A ranked series of minibinder variants against a DUF1203 domain-containing protein

The starting design is a helical minibinder of 91 residues that rests its second and fourth helices against the target, a DUF1203 domain-containing protein.

Target sequence: MSFIIRGLNGRAFSHLYGLPDDELRKKGAIRIHVDEYPCYPDRITLRDIPAGETGILLNHTYLDTDSPYRGSHAIFIWEGQSEEGVFRDTIPEVMQKRMISLRGFDHRDMLIEATIAQPGEVKEHILSLFKNDQVDFILAHNARQGCFSCRVERG

Starting design: GPDEGRALAERLFANHEHQDAIKVMAHAEEAKKLRGQDTPEAQQARRDLLAEVGRLLGRPPESLSVDEALEIAEKLEIVYAALVKEHAGDA

Binder helix 2 lies along the target's Asp22 to Ile30 stretch, which includes the basic residues Arg25 and Lys26. Helix 4 runs past target Asp35, Tyr40 and Phe76, bringing the binder's C-terminus to target Arg43 and Cys147. All structures here are predictions, and every effect on binding is computed from them rather than measured.

1. The first mutant, p.Glu77Gly, replaces a helix 4 glutamate that forms a salt bridge with target Arg25. Predicted binding is weaker, and the starting design remains the running best. The mutant cannot be placed reliably on the target, so its contacts are uncertain. Loss of the charge pair is a plausible cause, as is the tendency of glycine to loosen a helix.

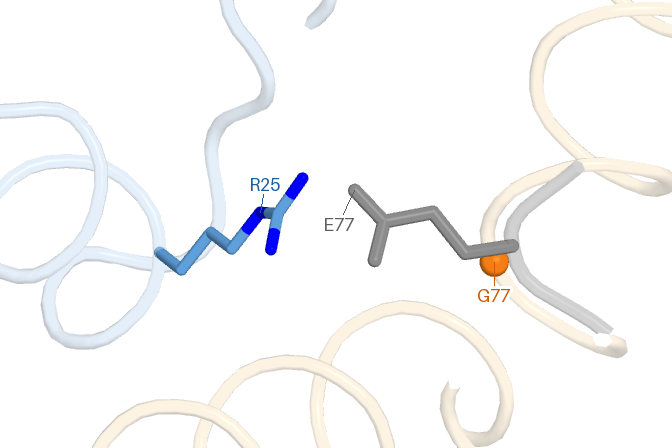
The binder's p.Glu77Gly replacement beside target Arg25, with the old side chain in gray, the new residue in orange and the target in blue. In every panel, a dashed line is a polar contact in that particular model; the text follows the consensus of the predictions, so the two can differ.

2. In p.Ala91Phe, the residue replaced is the binder's C-terminal alanine, which touches target Phe76 and Cys147 and hydrogen-bonds through its backbone to Arg43. The replacement is predicted to improve binding greatly and is carried forward in the new running best. Phe91 keeps these contacts, reaches target Leu57 and Ala74, and adds a backbone hydrogen bond to Asn142. Elsewhere, binder His16 meets target Qln145's side of the interface, packing against that glutamine, while binder Lys85 leaves target Tyr40. The ring probably fills a hydrophobic hollow that alanine leaves mostly empty.

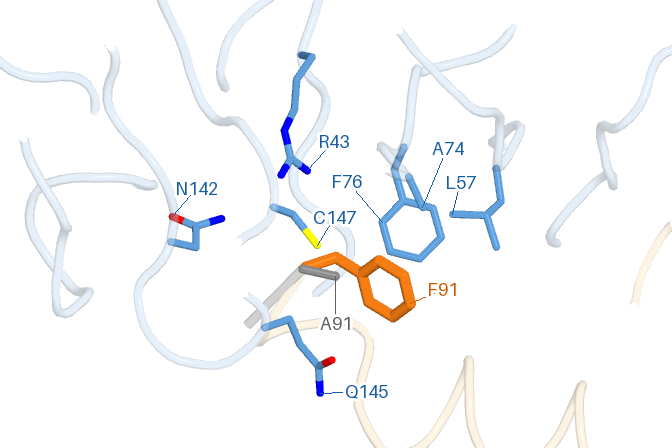
The p.Ala91Phe replacement among target Arg43, Leu57, Ala74, Phe76, Asn142 and Cys147.

3. Mutant p.Phe13Ser alters a helix 1 phenylalanine that only grazes target Gln145. The change is predicted to impair binding and is not kept. Ser13 has no persistent contact with the target. So marginal a contact hardly explains the result, and the ring may instead support the binder's own fold.

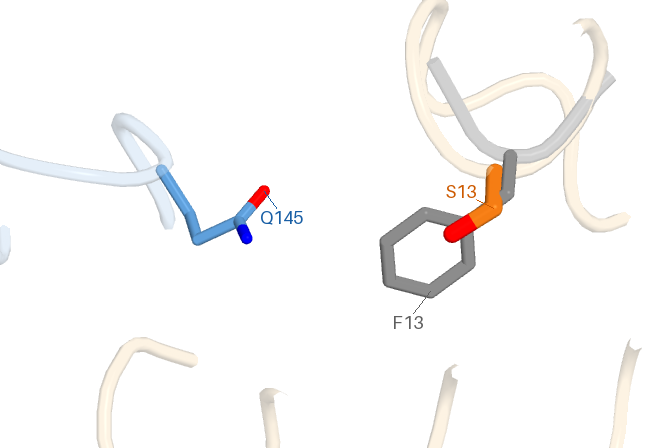
The p.Phe13Ser replacement and target Gln145.

4. The replacement p.Ala88Thr falls in helix 4, where alanine sits against target Cys39, Tyr40 and Phe76. Predicted binding is much weaker, so Ala88 stays. No dependable arrangement of the complex emerges. Threonine branches at its β-carbon, next to the backbone, which may crowd this close contact and is also unfavorable in a helix.

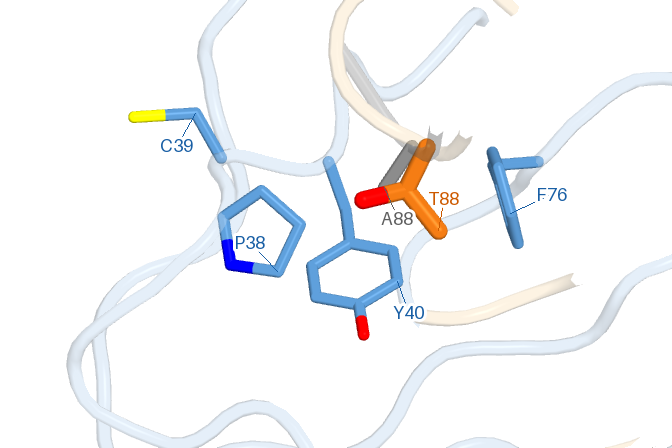
The p.Ala88Thr replacement with target Pro38, Cys39, Tyr40 and Phe76.

5. Mutant p.Phe91Gln exchanges the terminal ring, lodged among target Leu57, Ala74, Phe76 and Cys147, for a polar amide. This is predicted to impair binding severely, and the running best stands. Gln91 keeps the backbone hydrogen bonds and touches target Phe76, Gln145 and Cys147, but no longer Leu57 or Ala74. Binder His16 gains contact with target His73, which apparently cannot offset the lost nonpolar packing.

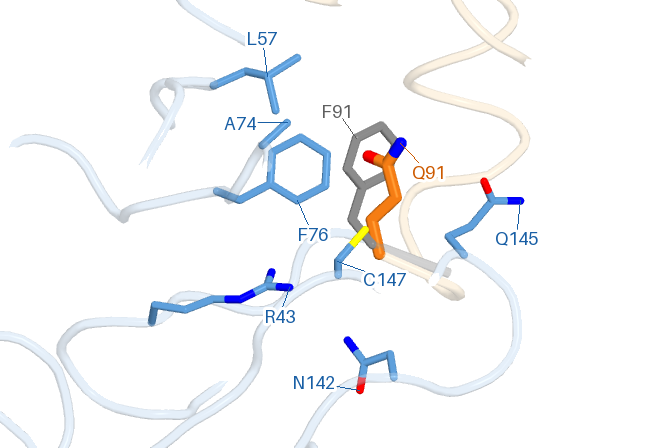
The p.Phe91Gln replacement with target Leu57, Ala74, Phe76, Gln145 and Cys147.

6. In p.Glu62Gly, the site is a binder loop residue with no lasting contact to the target. Predicted binding is essentially unchanged, and the running best keeps Glu62. Glycine makes no lasting contact either. A loop away from the interface presumably tolerates both the lost charge and the added flexibility.

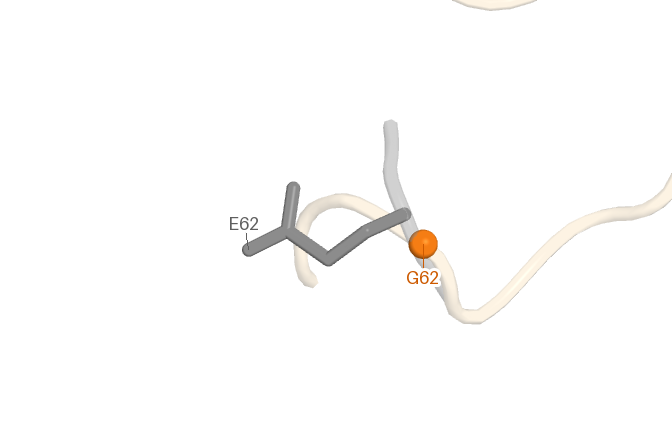
The p.Glu62Gly replacement, with no target residue near enough to be drawn.

7. Mutant p.Phe91Tyr adds a hydroxyl to the ring that contacts target Leu57, Ala74, Phe76 and Cys147. Predicted binding is far weaker, and phenylalanine is retained. Tyr91 preserves the backbone hydrogen bonds and most of the packing but loses target Ala74, while binder Met25 parts from target Arg25. The hollow may offer the hydroxyl neither room nor a polar partner, forcing the ring to shift.

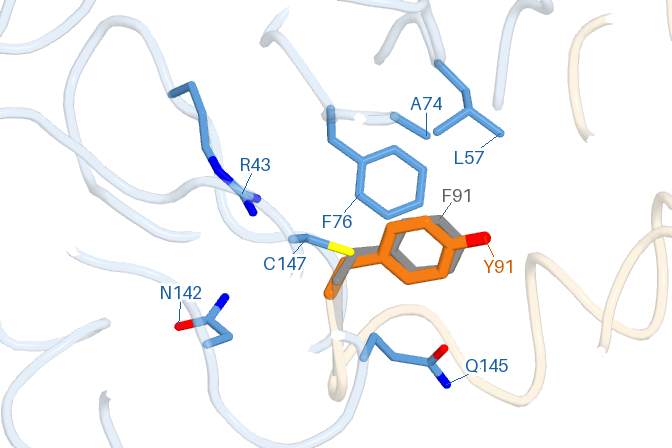
The p.Phe91Tyr replacement among target Leu57, Ala74, Phe76 and Cys147.

8. With p.Lys85Arg, one basic residue replaces another in helix 4, where the lysine forms a salt bridge with target Asp35. Predicted binding stays about the same, and the replacement is not adopted. Arg85 makes the same bridge, although binder Ala88 loses touch with target Cys39. Either long, positively charged side chain seems to serve.

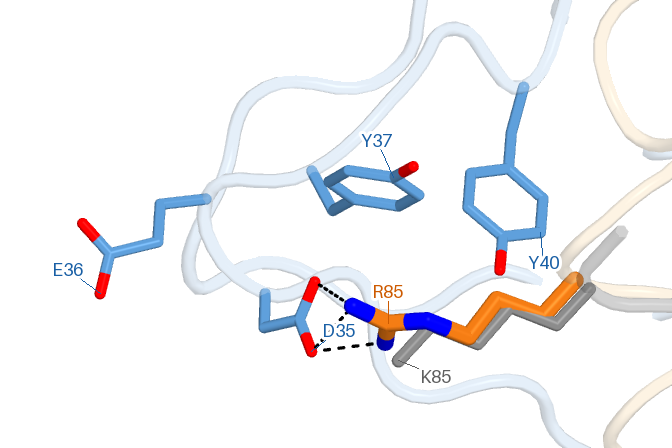
The p.Lys85Arg replacement beside target Asp35, Glu36, Tyr37 and Tyr40.

9. Mutant p.Phe91Val puts a smaller hydrophobic residue in place of the ring spanning target Leu57, Ala74, Phe76 and Cys147. It is predicted to impair binding greatly and is set aside. Val91 holds the backbone hydrogen bonds but, like the original alanine, packs only against target Phe76 and Cys147. Hydrophobic character appears insufficient without the reach to cover Leu57 and Ala74 as well.

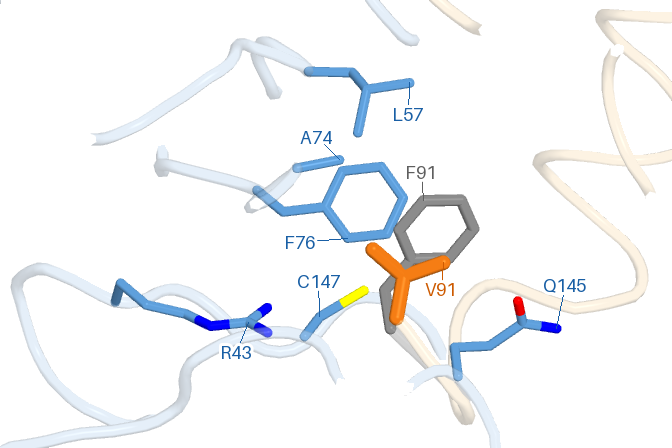
The p.Phe91Val replacement with target Leu57, Ala74, Phe76 and Cys147.

10. In p.Ala88Arg, a long, charged side chain replaces the methyl group facing target Cys39, Tyr40 and Phe76. Binding is predicted to change little, and alanine remains in the running best. Arg88 maintains that packing and adds a salt bridge to target Glu36, without evident benefit. Size alone is therefore unlikely to explain the threonine result, and arginine, unbranched at its base, can probably bend out of the way.

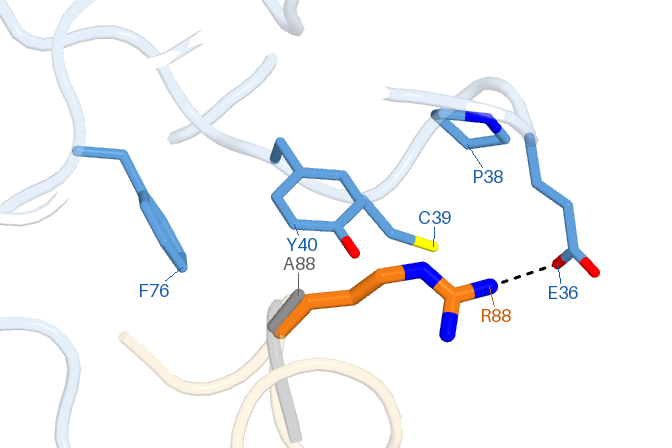
The p.Ala88Arg replacement with target Glu36, Cys39, Tyr40 and Phe76.

11. The replacement p.Ala26Gln lengthens a helix 2 residue that lies against target Arg25. Predicted binding is much weaker, and Ala26 is kept. Gln26 rests on target Lys26 instead, and binder Glu30 loses its salt bridge to that lysine. Farther away, binder Ala88 loses target Cys39 and binder His16 gains target His73. The larger side chain likely disturbs the close approach of helix 2 to the target's helix.

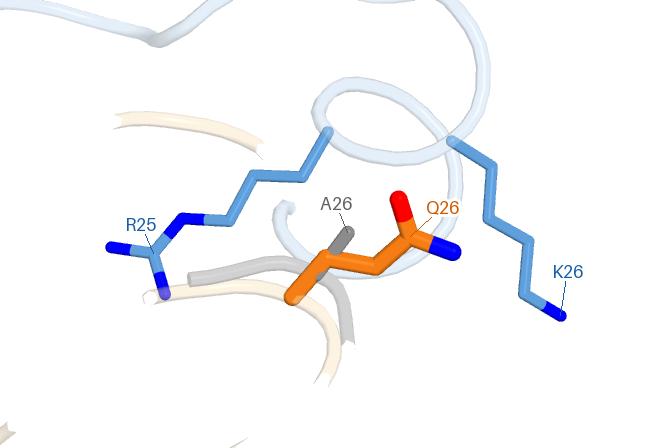
The p.Ala26Gln replacement beside target Arg25 and Lys26.

12. Mutant p.Lys85Gly removes the helix 4 side chain that pairs with target Asp35. This is predicted to impair binding sharply, leaving the running best as it is. The modelled complex is too uncertain for its contacts to be read. Glycine may cost both the salt bridge and some helical stability.

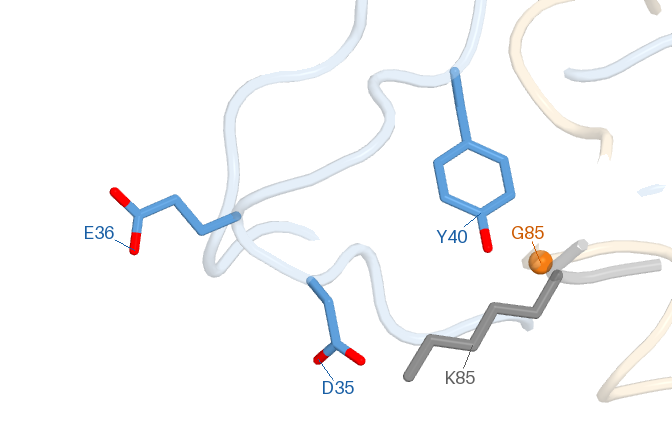
The p.Lys85Gly replacement with target Asp35, Glu36 and Tyr40.

13. In p.Tyr80Asp, an acid replaces a helix 4 tyrosine that has no consistent contact with the target. Predicted binding is far weaker, so the tyrosine stays. Asp80 just brushes target Ile30, against which binder Met25 now also settles. These contacts do not account for the loss. The tyrosine may help hold the binder's helices in position, a role poorly suited to a short, charged residue.

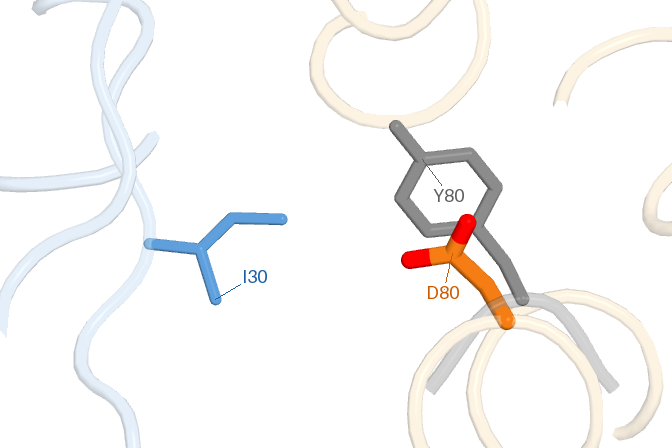
The p.Tyr80Asp replacement and target Ile30.

14. Mutant p.Ala88Val enlarges the nonpolar side chain next to target Cys39, Tyr40 and Phe76. It is predicted to impair binding greatly and is not carried forward. Its position on the target cannot be assigned with confidence. Since valine and threonine fare alike while arginine is tolerated, β-branching is a likelier cause than polarity or overall size.

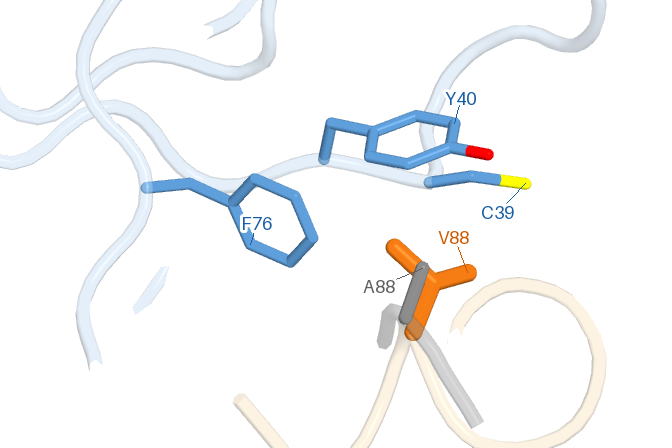
The p.Ala88Val replacement with target Cys39, Tyr40 and Phe76.

15. With p.Lys85Asn, a shorter, neutral residue replaces the lysine bridged to target Asp35. Predicted binding is weaker, and lysine is retained. Asn85 gives up the salt bridge and forms a hydrogen bond to target Tyr40. Alongside the arginine and glycine mutants, this suggests that a neutral polar contact only partly substitutes for positive charge.

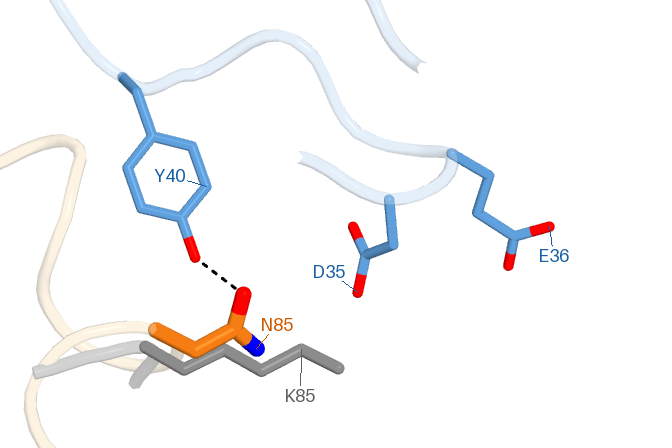
The p.Lys85Asn replacement beside target Asp35, Glu36 and Tyr40.

16. Mutant p.Glu29Asp shortens a helix 2 acid that, in the running best, only skims target Asp22 and Arg25. Predicted binding is stronger, and this mutant becomes the running best. Asp29 sits against target Asp22 and forms a salt bridge with Arg25, contacts that glutamate makes in the starting design, while binder Lys33 loses its bridge to target Asp22. The shorter side chain probably holds its carboxylate more steadily beside the arginine.

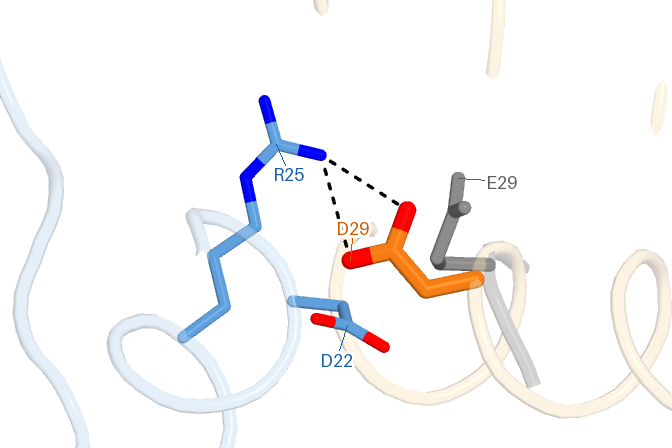
The p.Glu29Asp replacement with target Asp22 and Arg25.

The best design overall is p.Glu29Asp + p.Ala91Phe. Its predicted binding is much stronger than that of the starting design, and its interface is modelled with confidence.

Final design: GPDEGRALAERLFANHEHQDAIKVMAHADEAKKLRGQDTPEAQQARRDLLAEVGRLLGRPPESLSVDEALEIAEKLEIVYAALVKEHAGDF

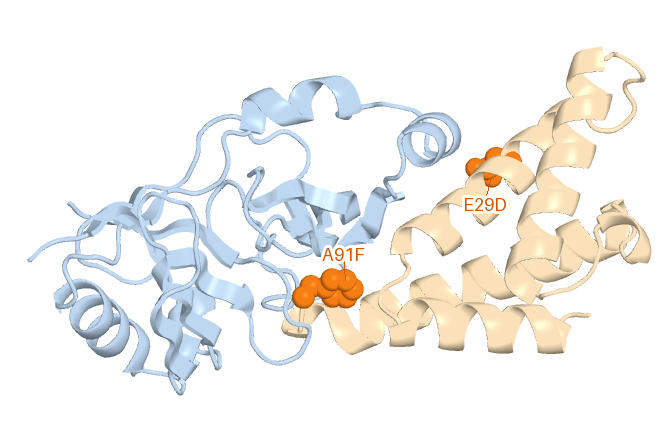
The whole final complex, with the target in pale blue, the binder in pale orange and the side chains that differ from the start as orange spheres.

Against this target, the predictions favor phenylalanine at binder position 91, where its ring covers target Leu57, Ala74, Phe76 and Cys147 and its backbone bonds to Arg43 and Asn142. They also favor complementary charges: aspartate at binder position 29 and glutamate at 77 facing target Arg25, and lysine or arginine at binder position 85 facing target Asp35. Alanine suits the close contacts at binder positions 26 and 88, although 88 also accepts arginine. Binder Phe13 and Tyr80 appear worth keeping despite making little direct contact. The predictions disfavor smaller or more polar residues at 91, even tyrosine, as well as β-branched residues at 88, the bulk of glutamine at 26, and loss of the charged side chain at 77 or 85.